# Designing a nanobody against a CarD family regulator

The nanobody covers a mostly helical surface of a CarD family transcriptional regulator from Eubacteriales. Aliphatic and aromatic side chains mingle there with charged ones, and a short loop runs alongside. Every structure and every effect on binding described here is computed, not measured.

Target sequence: MFQKGDFVVYGTVGVCRVEDITTLDMEGVSRDKLYYMLHPWYKENSTVYTPVDNEKAVIRSVLDRETALNLIEEIPALECFETDNDKQREEEYKKALKSCQCREWVRLIKTSYLRAMDRIAQGKKTTMVDDKYFKKAEEELYDELSVSLGIPVDRVKEYIQDRIEGKLIK

Starting nanobody: QVQLQESGGGLVQAGGSLRLSCAGSGRLDIYLAVAWFRQAPGKEREFVSSINWGSGRTVYRDSVKGRFTIARDNAANAVYLQMNSLKPEDTAVYYCAALGIFTRRFYWGQGTQVTVSS

Modelled complex:
Amino acid sequence: MFQKGDFVVYGTVGVCRVEDITTLDMEGVSRDKLYYMLHPWYKENSTVYTPVDNEKAVIRSVLDRETALNLIEEIPALECFETDNDKQREEEYKKALKSCQCREWVRLIKTSYLRAMDRIAQGKKTTMVDDKYFKKAEEELYDELSVSLGIPVDRVKEYIQDRIEGKLIK
Amino acid sequence: QVQLQESGGGLVQAGGSLRLSCAGSGRLDIYLAVAWFRQAPGKEREFVSSINWGSGRTVYRDSVKGRFTIARDNAANAVYLQMNSLKPEDTAVYYCAALGIFTRRFYWGQGTQVTVSS
Repeated sequence: MFQKGDFVVYGTVGVCRVEDITTLDMEGVSRDKLYYMLHPWYKENSTVYTPVDNEKAVIRSVLDRETALNLIEEIPALECFETDNDKQREEEYKKALKSCQCREWVRLIKTSYLRAMDRIAQGKKTTMVDDKYFKKAEEELYDELSVSLGIPVDRVKEYIQDRIEGKLIK
Repeated sequence: QVQLQESGGGLVQAGGSLRLSCAGSGRLDIYLAVAWFRQAPGKEREFVSSINWGSGRTVYRDSVKGRFTIARDNAANAVYLQMNSLKPEDTAVYYCAALGIFTRRFYWGQGTQVTVSS
């Protein structure tokens, strides 16, 4: 059960702060039914309401600092997706995003980026599928790690690389 | 940032072989891929081959396919380029480069000269 002030990842909406836990005065809605009032933290989106007991929603706490640091250390070892064609690859990317799991987002990032660089090296253009999903996964990962680590979102990419390289970081 | 040092270049007759090595000052397995590029006098730097560190998947420029083989050795923290059936047009400075997972750029070595005489 989340509390007011908690940071969560809510489906594909991304990082949100729990602003309240309340009932809604709406037609067809029980006055006893509780909702999380979620504010998207880094996006200019409207407040989102979701039932506390919503079994279809994927909602979880943002990673704590220790878990985030452990994830970063594991990044080089995470394997790219193995896919045979564009349709299967896009389905793997969708699945990874919907999982709301940082490890799956990293695998998506690594897969799409490697493909883009291989294509550029061979004189080809990157694909729209790779570019689209790469951008979304990076955004979600950096938004979350910004909160987990307590650093500005625009510093997350450099921080990750520095940690992987074994540099001492304040 | 990794510092890369190439070795194994030199002068060889056409049809001969050379094996280039690329050693890193730090772990290479933290990079997404390691690649070889080359630059002949008066020409632009061009891709030769790459290896994805995790999967071992390789990519080759068409003109070297079947003649060059890229391989990684995790224990030695190194990448190799075996160059067989060398031709005068293979003459160039060969550069090793590591691809950063999140920086979206290559980290380059200093290069090693390969000269193929007719």

Numbering runs sequentially along each chain rather than following an antibody scheme. Every change is made in the nanobody and judged against the parent sequence, the best design so far.

## Leu32Met/Leu99Ile/Arg105Tyr

With Leu32Met/Leu99Ile/Arg105Tyr, the design ranks lower. In CDR1, Met32 keeps leucine's contacts with the target's Lys110, Tyr113 and Leu114. In CDR3, Ile99 still meets target Met117 but loses Tyr113, and Tyr105 gives up the arginine's faint contact with that ring. Thinner coverage of Tyr113 may be the cost, though the changes cannot be separated.

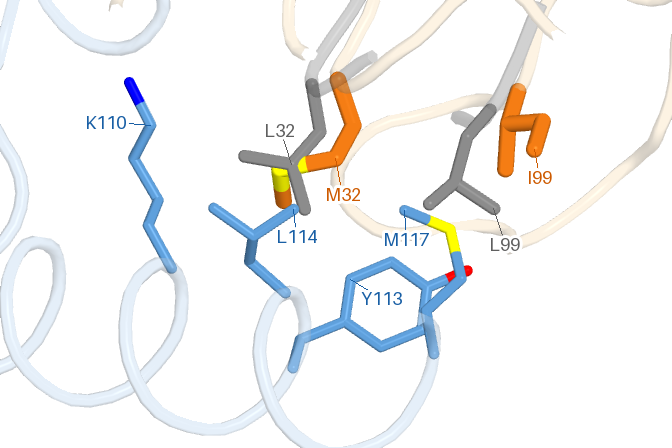
Leu32Met and Leu99Ile beside target Lys110, Tyr113, Leu114 and Met117, with old side chains gray, new ones orange and target residues blue. In every panel, a dashed line is a polar contact in that particular model; some don't hold up in repeat predictions, and the text doesn't count them.

## Leu32Trp/Thr103Asn/Tyr107His

Predicted affinity falls sharply with Leu32Trp/Thr103Asn/Tyr107His. The model cannot place this nanobody reliably, so its contacts are unknown. Tryptophan may be too bulky for leucine's seat on target Lys110, Tyr113 and Leu114, but the CDR3 changes near target Gln161 could also be responsible.

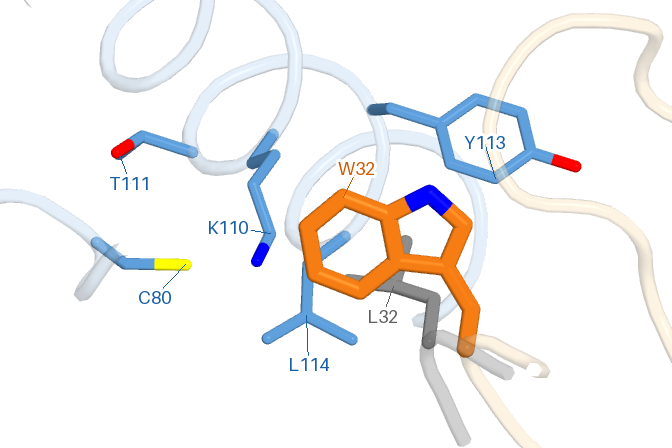
Leu32Trp with target Cys80, Lys110, Thr111, Tyr113 and Leu114.

## Ile30His

Ile30His makes a poorer predicted binder. The CDR1 isoleucine lies against target Pro76, Ile164 and Glu165. Histidine keeps the first two and hydrogen-bonds to the Ile164 backbone, but loses Glu165. The new bond apparently does not repay the loss of an aliphatic fit.

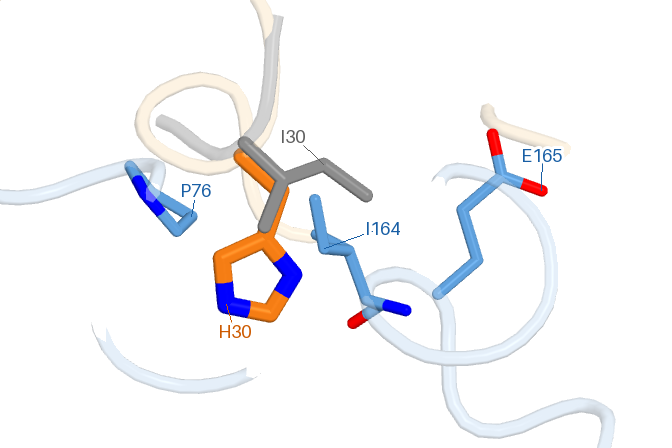
Ile30His with target Pro76, Ile164 and Glu165.

## Phe102Pro/Arg105Glu

The CDR3 pair Phe102Pro/Arg105Glu ranks worse. Phe102 fills a largely hydrophobic pocket formed by target Ile75, Leu141, Tyr142, Lys157, Ile160 and Ile164. Proline reaches only Lys157, Ile160 and Gln161, and the backbone hydrogen bond to Gln161 disappears. Glu105, like the arginine, only grazes target Tyr113. An underfilled pocket is a plausible cause, although the charge reversal may contribute.

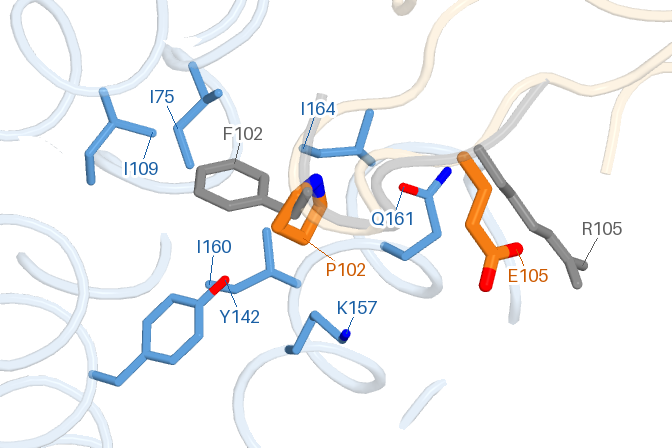
Phe102Pro and Arg105Glu with target Ile75, Ile109, Tyr142, Lys157, Ile160, Gln161 and Ile164.

## Phe106Thr

Phe106Thr leaves predicted affinity about level, and the parent sequence stays. The CDR3 ring rests on target Met117, whereas threonine finds no lasting partner. Either that contact matters little, or new hydrogen bonds elsewhere, to target Gln161 and Glu165, offset its loss.

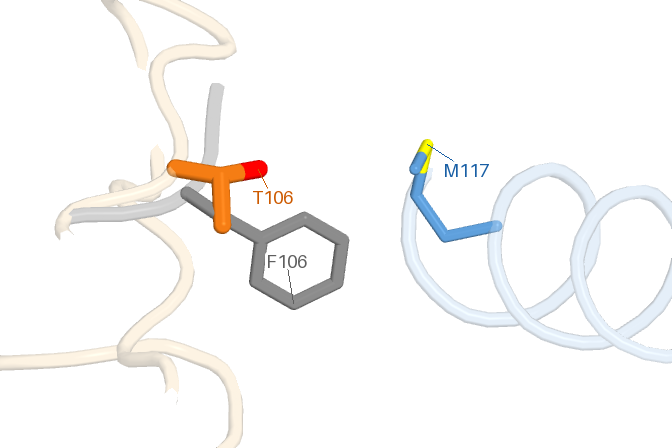
Phe106Thr with target Met117.

## Ala33Met/Arg57Asp/Leu99Tyr

Ala33Met/Arg57Asp/Leu99Tyr ranks lower. Met33 extends from CDR1 to target Met117, while CDR2 position 57 has no persistent contact in either form. Tyr99 keeps Met117 but loses target Tyr113, just as Ile99 does. That recurrence suggests leucine suits this spot, though neither replacement is tested alone.

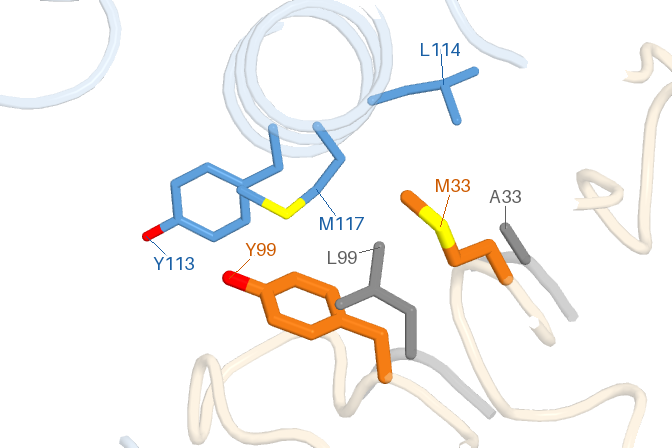
Leu99Tyr and Ala33Met with target Tyr113, Leu114 and Met117.

## Gly54Val

Predicted affinity rises with Gly54Val, which enters the parent sequence. The CDR2 glycine has no stable contact, but valine reaches target Ala77 and Glu79, where a helix gives way to the loop. Its small nonpolar side chain probably helps by covering surface that was left bare.

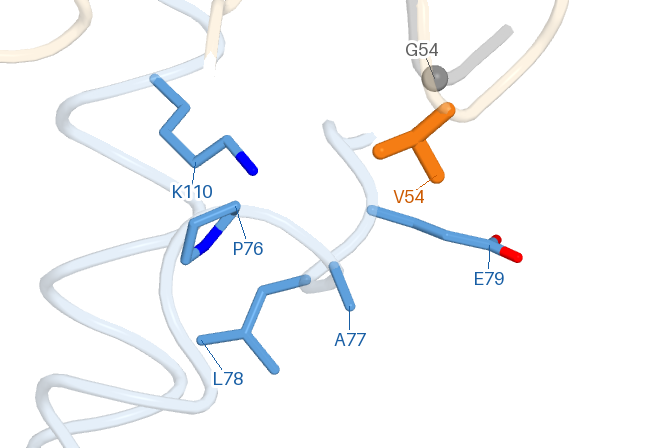
Gly54Val with target Pro76, Ala77, Leu78, Glu79 and Lys110.

## Ile30Leu/Tyr31His/Ser55His

Ile30Leu/Tyr31His/Ser55His is a far poorer predicted binder. In the parent sequence, Ile30 sits against target Ile164, while Tyr31 and Ser55 just brush target Glu165 and Glu82, respectively. No trustworthy complex emerges for the variant, so contacts cannot explain the drop.

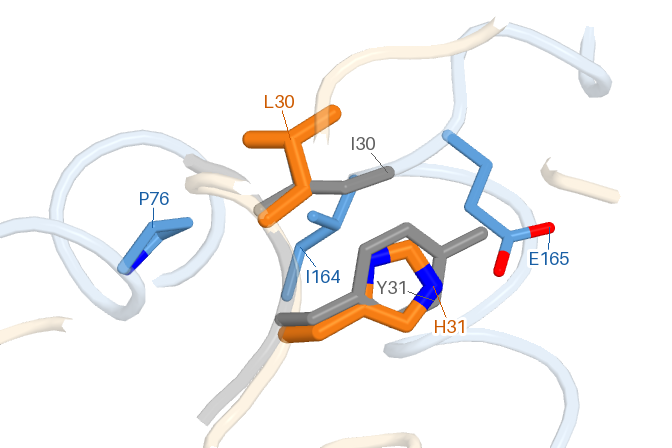
Ile30Leu and Tyr31His with target Pro76, Ile164 and Glu165.

## Asn52Glu/Phe102Ile

The design ranks higher with Asn52Glu/Phe102Ile, and both changes are carried forward. In CDR2, Glu52 keeps asparagine's contact with target Leu114 and adds Cys80. Ile102 retains target Ile160 and lies against Lys157 and Gln161, giving up Ile75, Tyr142, Ile164 and the backbone bond to Gln161. The backbone of nanobody Gly100 also gains a hydrogen bond to target Tyr113.

Ile102's contacts resemble those of Pro102, so the contact pattern at this position does not explain the gain, and neither change can take sole credit.

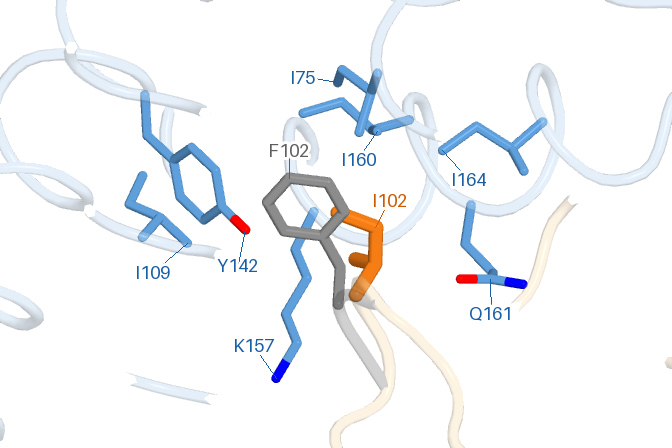
Phe102Ile with target Ile75, Ile109, Tyr142, Lys157, Ile160, Gln161 and Ile164.

## Ile30Val

On its own, Ile30Val ranks worse. Valine, one carbon shorter, stays on target Ile164 but trades Glu165 for Pro76. As with histidine, losing Glu165 may be what matters.

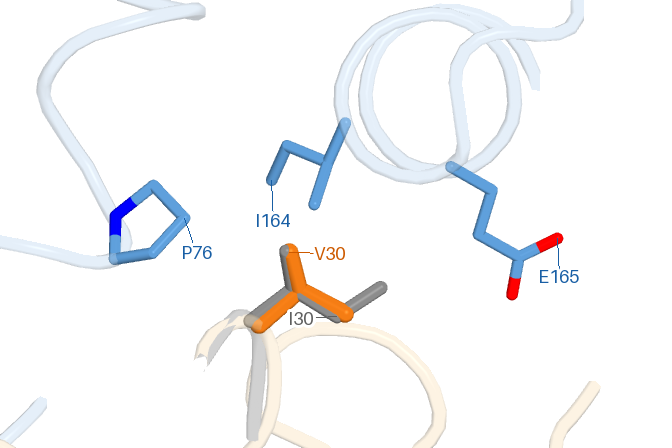
Ile30Val with target Pro76, Ile164 and Glu165.

## Ile30Val/Gly100Ala/Arg104Lys

Ile30Val/Gly100Ala/Arg104Lys is a better predicted binder and becomes the parent sequence. This time Val30 holds both target Ile164 and Glu165, and nanobody Tyr31 gains a hydrogen bond to Glu165. In CDR3, Ala100 exchanges glycine's backbone bond to target Tyr113 for contact with Gln161. Lys104 keeps arginine's backbone bond to Tyr113 and still lies along the Tyr113 and Phe134 rings, but loses the salt bridge to target Glu138. Nanobody Ile102 also reaches target Ile75.

Since valine alone ranks lower, the gain presumably depends on one or both CDR3 changes. Alanine might steady the loop by restricting its backbone.

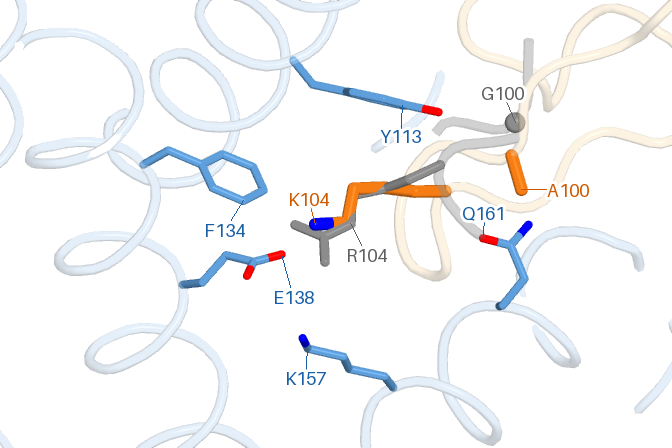
Arg104Lys and Gly100Ala with target Tyr113, Phe134, Glu138, Lys157 and Gln161.

## Ile101Pro

Ile101Pro lowers predicted affinity. The CDR3 isoleucine spans target Ile75, Pro76 and Lys110, whereas proline keeps only Ile75 and picks up Ile164. Nanobody Val30, Ala100 and Ile102 lose target Glu165, Gln161 and Tyr142, respectively. Despite some new contacts, the rigid ring seems to reseat the loop unfavorably.

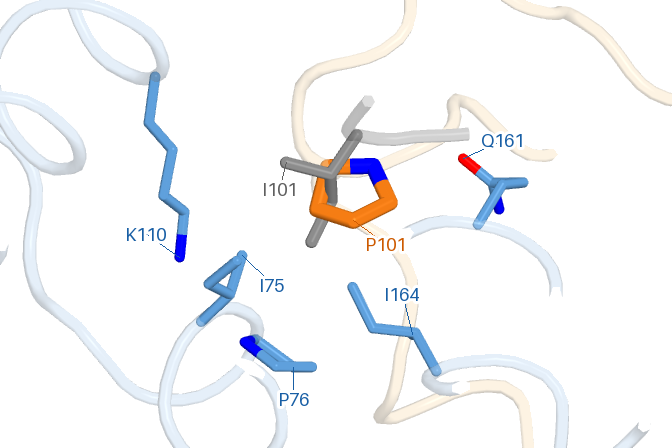
Ile101Pro with target Ile75, Pro76, Lys110, Gln161 and Ile164.

## Phe106Glu

The ranking hardly moves with Phe106Glu, and the change is not kept. Like threonine, glutamate lets go of target Met117. Two such different replacements being tolerated suggests that the ring contributes little.

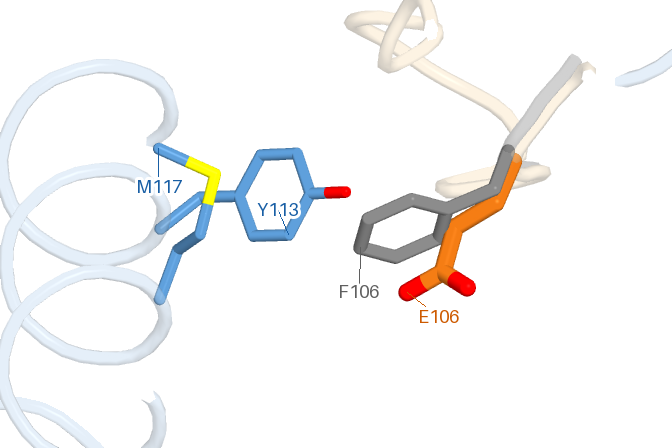
Phe106Glu with target Tyr113 and Met117.

## Tyr31Gly/Ile102Tyr/Tyr107Asp

Tyr31Gly/Ile102Tyr/Tyr107Asp ranks far lower. Tyr31 and Tyr107 both hydrogen-bond to target Glu165, and neither replacement maintains any contact. Tyr102 meets target Ile75 and Ile109 but loses the rest of the pocket that Ile102 occupies in the parent sequence, along with its backbone bond to Gln161. Stripping Glu165 of partners and bringing a hydroxyl to a hydrophobic pocket could each be costly.

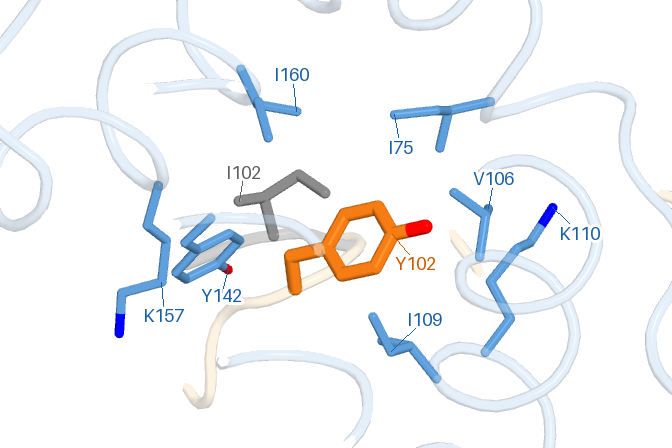
Ile102Tyr with target Ile75, Val106, Ile109, Lys110, Tyr142, Lys157 and Ile160.

## Thr103Gln

Predicted affinity falls with Thr103Gln. The CDR3 threonine touches target Glu158 and Gln161, with a backbone hydrogen bond to the latter. Glutamine still touches Gln161, but leaves Glu158, and the backbone bond switches to target Tyr113. Nanobody Arg105 loses its salt bridge to Glu158, and Ile102 loses target Ile164. Compact threonine probably keeps the loop better aligned with this helix.

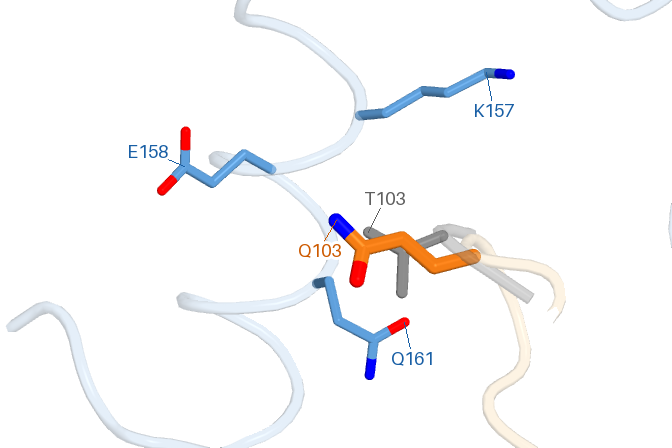
Thr103Gln with target Lys157, Glu158 and Gln161.

## The resulting design

The best design carries Ile30Val/Asn52Glu/Gly54Val/Gly100Ala/Phe102Ile/Arg104Lys. It ranks far higher than the start, and its interface is predicted with confidence.

Final nanobody: QVQLQESGGGLVQAGGSLRLSCAGSGRLDVYLAVAWFRQAPGKEREFVSSIEWVSGRTVYRDSVKGRFTIARDNAANAVYLQMNSLKPEDTAVYYCAALAIITKRFYWGQGTQVTVSS

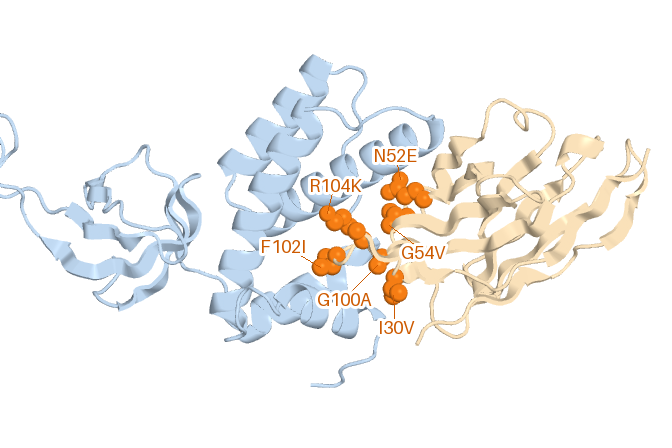
The whole final complex, with the target pale blue, the nanobody pale orange and side chains that differ from the start as orange spheres.

## What this target wants

The predictions favor an interface led by CDR3. Aliphatic Ile101 and Ile102 cover the hydrophobic region around target Ile75, while Ala100 and compact Thr103 sit against Gln161. Lys104 lies along target Tyr113 and Phe134, and Arg105 pairs with Glu158.

Around this core, the favored design places leucines at nanobody positions 32 and 99, on the helix running from target Lys110 to Met117, with Glu52 against Leu114. A small hydrophobe at 54 covers target Ala77 and Glu79. Position 30 suits a branched aliphatic residue that reaches both target Ile164 and Glu165, with Tyr31 and Tyr107 hydrogen-bonding to that glutamate. Position 106 appears permissive.

The predictions disfavor histidine at 30, proline at 101 and glutamine at 103, each tested alone, and valine at 30 without its accompanying CDR3 changes. Tryptophan at 32, proline or tyrosine at 102, and replacing Leu99 or the two tyrosines also look risky, though that evidence comes only from combined changes.